Biochemist: What surface of the target does this binder cover?

Structural biologist: A mostly helical face of the CWF21 domain-containing protein from Coprinellus micaceus, with a hydrophobic stretch and an acidic patch. The structures and binding effects we discuss are all computed, and none is measured.

Biochemist: The target sequence is MDKPLKIVQGHTKMMLFEATIPSGLSLDDDLDFAARGYDDDALSVREYIDTQIELALRDYQDSLEELFARHTREEIASKVAEWRRKLAEVKPLLKPAVNARKAAEKAHKANPNDENLKTMYKKAKQEEAGIRGSVEHAEDEFDFWQKLKPSRSPSPRASPKGKM

The starting minibinder, 86 residues long and our first template, is SKEKIEKEKKEVLEEMEELRKQQIKVNKELKKLYRKLRNADGFPERKEFLERMIRFYRKQNKVLKKIYNLLGQLLMILEKMEKKAQ

The first mutant has L70V and L74R, both in the binder's second helix. Leu70 rests on target Ile49, Gln52 and Ile53, and Leu74 on target Arg46. Do the changes improve complementarity?

Structural biologist: No, predicted binding worsens, so the template stays. The binder shifts and Val70 keeps the same partners, but Arg74 sits near target Arg46. Charge repulsion is a plausible cause, though the smaller valine may contribute.

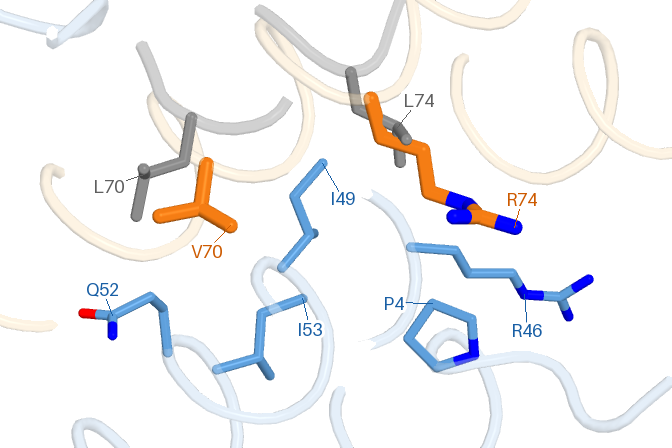
L70V and L74R near target Arg46, Ile49, Gln52 and Ile53, with old side chains gray, new ones orange and target residues blue. The close-ups each come from a single predicted structure, whose polar contacts are dashed; the text counts only contacts that most of the models share.

Biochemist: In the same helix, Glu45 grazes target His137 and Lys66 lies against target Ala56. Is complex formation favoured by E45R with K66Y?

Structural biologist: Strongly disfavoured in the prediction, and both are dropped. No reliable binding arrangement emerges, so I cannot separate the charge reversal from the bulky ring.

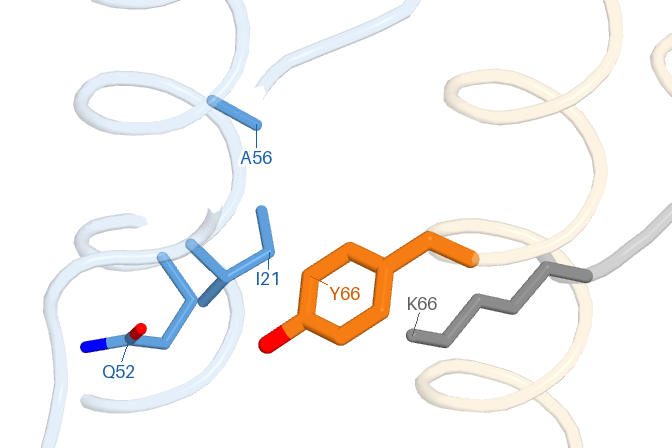
K66Y with target Ile21, Gln52 and Ala56.

Biochemist: Binder Arg46 lies against target His137 and forms salt bridges with Glu136 and Asp140, while Val63 touches target Tyr60. Does the R46Y, V63F mutant enhance binding?

Structural biologist: Yes, modelled binding is enhanced, and this becomes the template. Tyr46 packs against the same target residues and hydrogen-bonds to Asp140, while Phe63 spreads across target Ala56, Leu57 and Tyr60. The binder resettles, with its Phe43 and Phe49 leaving His137. Broader aromatic packing probably outweighs the lost salt bridges, but neither change is tested alone.

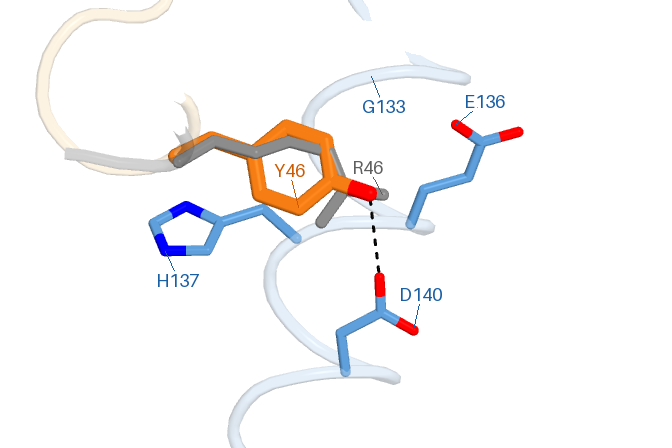
R46Y with target Gly133, Glu136, His137 and Asp140.

Biochemist: Gln60, midway along the second helix, touches target Leu16 and hydrogen-bonds to target Tyr60. Would Q60E mature affinity?

Structural biologist: No, computed affinity stays about flat, and we keep glutamine. In a shifted pose, the glutamate meets target Met15 and Tyr60 without that hydrogen bond, suggesting the bond is dispensable.

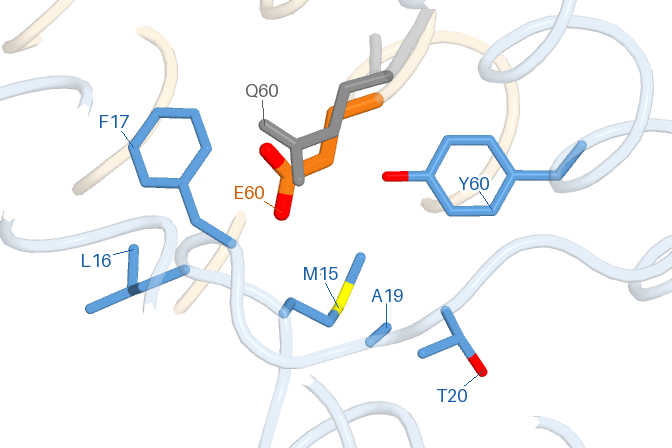
Q60E with target Met15, Leu16 and Tyr60.

Biochemist: Glu15, in the first helix, touches target Leu5 and Gln9 and hydrogen-bonds to Thr12. Arg55, in the second, leans on target Leu67. Do E15Q and R55E reduce affinity?

Structural biologist: No, predicted affinity seems steady, and the template stands. Gln15 hydrogen-bonds to the backbone of target Leu5 and touches Val8, while Glu55 still reaches Leu67. These contacts apparently depend little on charge.

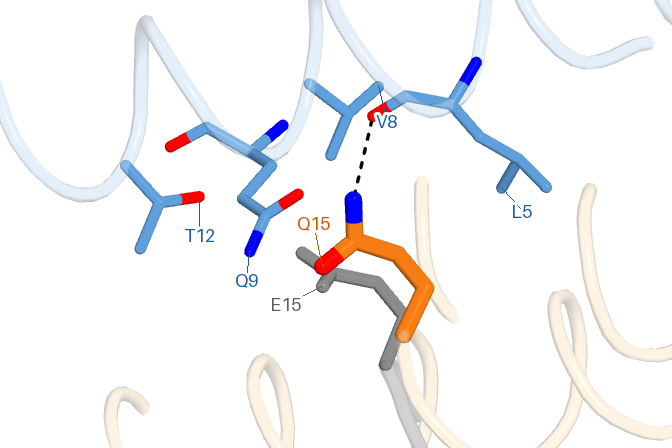
E15Q with target Leu5, Val8, Gln9 and Thr12.

Biochemist: Lys4, near the start of the first helix, has no lasting target contact. Does K4Q improve the fit?

Structural biologist: No, expected binding is essentially unchanged, so lysine stays. The pose moves, but glutamine finds no regular partner either.

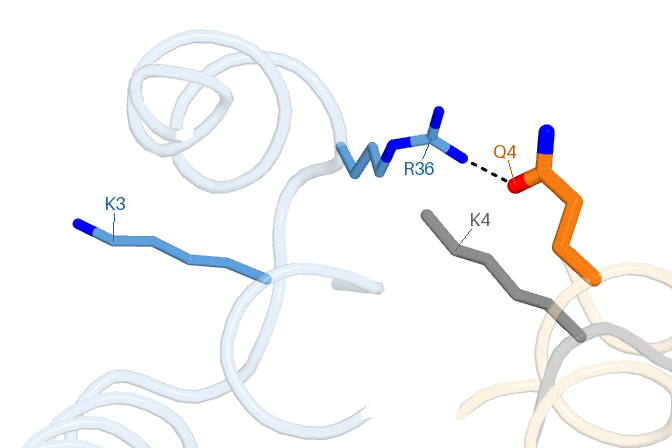
K4Q with target Lys3 and Arg36.

Biochemist: Tyr46 sits on target Glu136, His137 and Asp140, and Leu78, far along the same helix, brushes target Arg46. Do Y46M and L78E favour the complex?

Structural biologist: The model disfavours it heavily, and we keep neither. There is no trustworthy pose to inspect. Losing the ring and its hydroxyl could matter, as could charging a hydrophobic position.

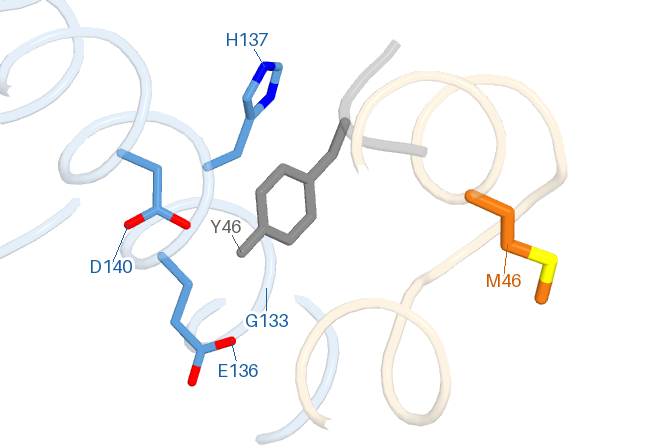
Y46M overlaid on the template's pose, with target Gly133, Glu136, His137 and Asp140.

Biochemist: In the second helix, Lys59 lies along target Ser63 and Leu67, while Leu64 has no consistent target partner. Does K59R with L64T enhance binding?

Structural biologist: No, predicted binding falls sharply, and the mutant is discarded. It cannot be placed with confidence. Threonine suits helices less well than leucine and might unsettle the binder, but the arginine could also be responsible.

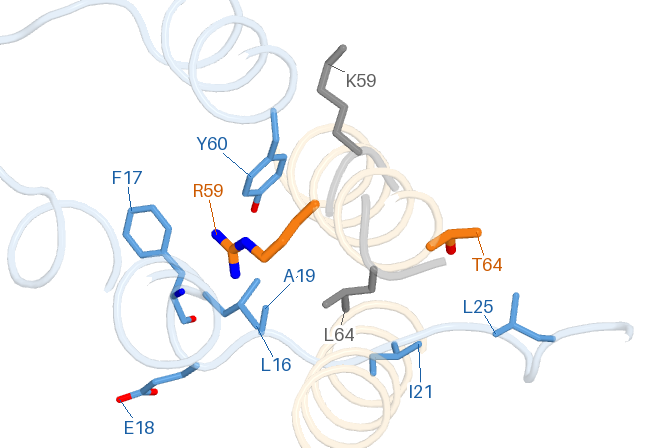
K59R and L64T overlaid on the template's pose, with target Leu16, Phe17, Ile21 and Tyr60.

Biochemist: Lys25, in the first helix, makes no stable contact with the target. Is K25E affinity-maturing?

Structural biologist: No, modelled affinity is roughly level, so the template holds. The binder shifts and glutamate just grazes target Met15, probably too lightly to matter.

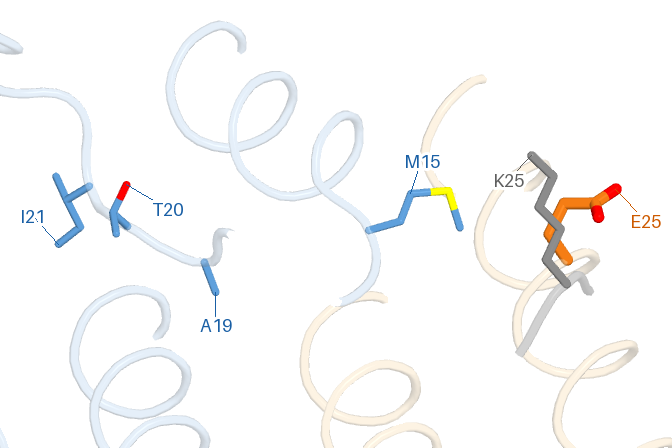
K25E with target Met15, Ala19, Thr20 and Ile21.

Biochemist: Leu50, in the second helix, only skims target Asp140. Does L50N reduce affinity?

Structural biologist: Yes, computed affinity drops steeply, and leucine stays. Asparagine has no steady target partner. As the pose shifts, binder Phe43 loses target Gly133 and binder Met53 loses target Phe144, although binder Arg52 gains a hydrogen bond to the backbone of target Leu67. I infer that the leucine supports the packing of its neighbours.

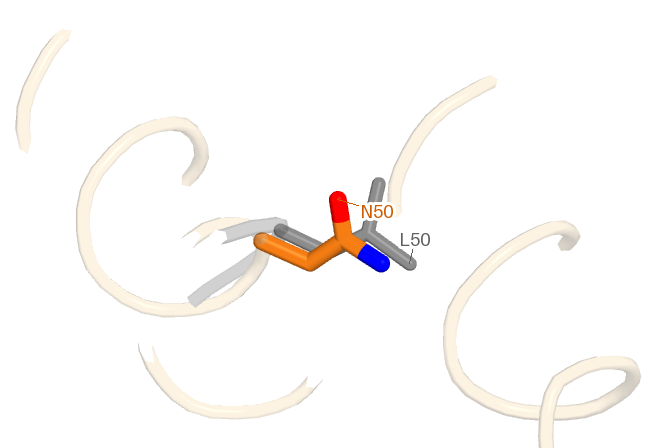
L50N, with the template overlaid on the mutant's pose and no target residue near enough to draw.

Biochemist: Ile24, in the first helix, has no regular target contact, and Arg55 rests on target Leu67. Does I24E with R55E improve complementarity?

Structural biologist: No, predicted binding is much the same, and neither is adopted. Neither glutamate engages the target steadily, so binder position 55's contact with Leu67 looks expendable.

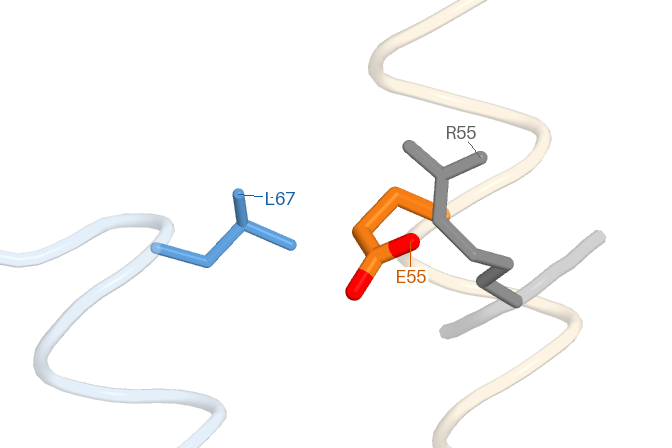
R55E with target Leu67.

Biochemist: Back to Lys4, with no steady partner. Is complex formation favoured by K4F?

Structural biologist: Favoured, according to the prediction, and this is the new template. Phe4 packs against Arg36 in a target loop, and the binder shifts, bringing its Met81 onto target Gly37. The ring probably offers a packing surface that lysine and glutamine lack.

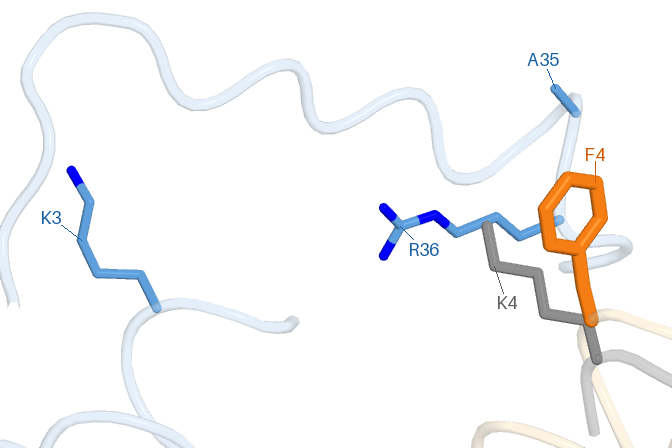
K4F with target Lys3, Ala35 and Arg36.

Biochemist: Glu11, in the first helix, has no persistent target contact, while Tyr46 covers target Glu136, His137 and Asp140. Do E11Y and Y46S enhance binding?

Structural biologist: No, they reduce expected binding and are left out. Tyr11 reaches target Asp2, but Ser46 retains only His137. The pose also moves, taking binder Phe4 from target Arg36 to Gly37. Serine may be too short to span the acidic patch, though the changes are not separated.

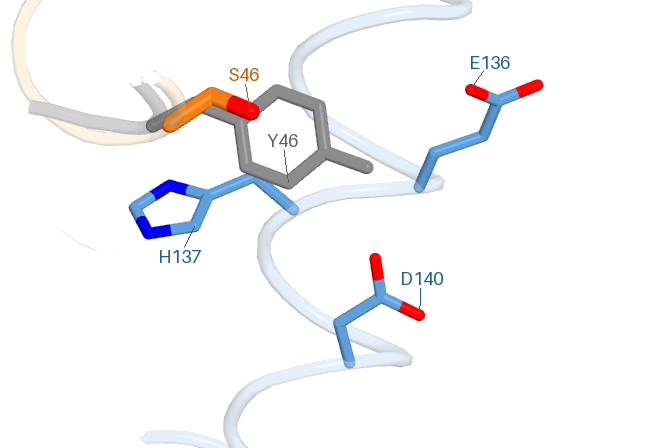
Y46S with target Glu136, His137 and Asp140.

Biochemist: Tyr46 also hydrogen-bonds to target Asp140. Would Y46W mature affinity?

Structural biologist: No, predicted affinity stays about flat, and tyrosine remains. Tryptophan packs against target Glu136 and His137 and preserves the hydrogen bond, so either ring with a donor seems to serve.

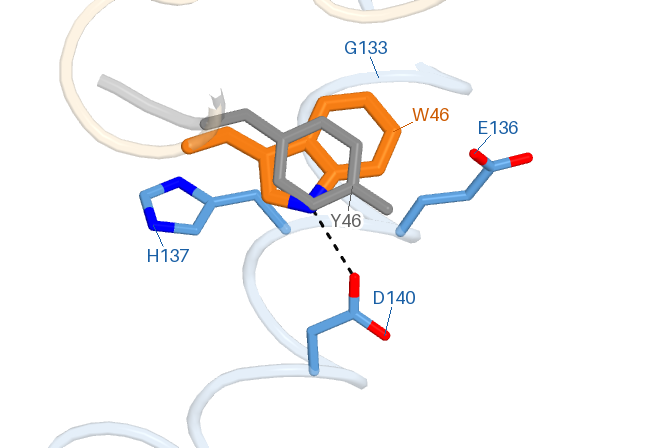
Y46W with target Gly133, Glu136, His137 and Asp140.

Biochemist: In the second helix, Ile67 contacts target Ile53, and Leu78 now brushes target Tyr38. Do I67F and L78D reduce affinity?

Structural biologist: Yes, modelled affinity decreases greatly, with no dependable pose, so the template stands. Phenylalanine may crowd the interface. Both mutants with an acid at binder position 78 fare badly, but each carries another change.

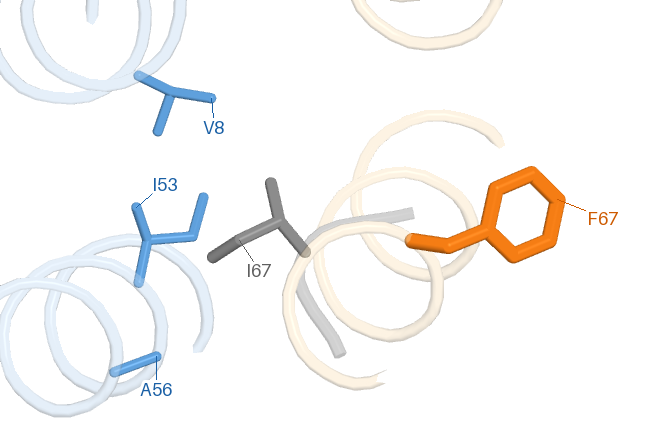
I67F overlaid on the template's pose, with target Val8, Ile53 and Ala56.

Biochemist: Along that helix, Arg52 touches target Leu67, and Ile77 touches target Ala42 and Val45. Do R52M and I77A improve complementarity?

Structural biologist: Yes, predicted binding improves, and both enter the template. Met52 packs against target Leu67, Phe68 and Phe144, while Ala77 keeps Val45. The binder shifts, and its Glu8 gains a hydrogen bond to target Tyr38. Methionine plausibly suits that greasy cluster, and alanine may allow closer seating, but their contributions are unresolved.

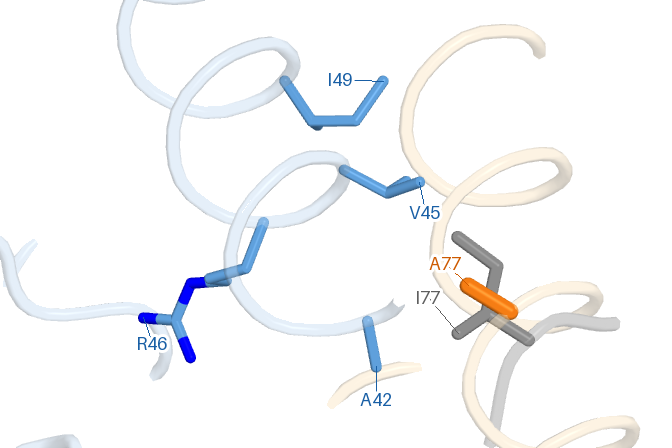
I77A with target Ala42, Val45, Arg46 and Ile49.

Biochemist: Which design is best overall?

Structural biologist: The one carrying K4F, R46Y, R52M, V63F and I77A, which is predicted to bind far better than the start, with a confidently modelled interface.

Its sequence is SKEFIEKEKKEVLEEMEELRKQQIKVNKELKKLYRKLRNADGFPEYKEFLEMMIRFYRKQNKFLKKIYNLLGQLLMALEKMEKKAQ

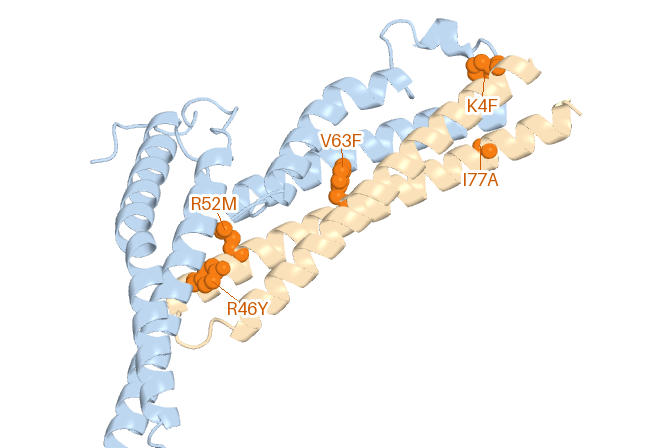
The final complex, with the target pale blue, the binder pale orange and the changed side chains as orange spheres.

Biochemist: So what does this target want from a binder?

Structural biologist: The predictions favour a long, largely hydrophobic helical face. Binder Phe49, Met52, Met53 and Phe56 cover the target's Leu64, Leu67, Phe68 and Phe144 cluster. Binder Phe63 meets target Leu57 and Tyr60, and aliphatic Ile67, Leu70, Leu74 and small Ala77 follow the target helix from Ile53 to Val45.

At one end, the models favour tyrosine or tryptophan at binder position 46, hydrogen-bonding to target Asp140. At the other, they favour phenylalanine at binder position 4, against the target loop around Gly37. Salt bridges flank this core, joining binder Glu8 to target Arg46, binder Lys36 to target Asp140, and binder Lys84 to target Asp39 and Asp41.

They argue most clearly against replacing binder Leu50 with asparagine, despite its slight contact. From paired changes, they more tentatively caution against positive charge at binder position 74, acids at 78, extra bulk at 66 or 67, threonine at 64, and serine or methionine at 46.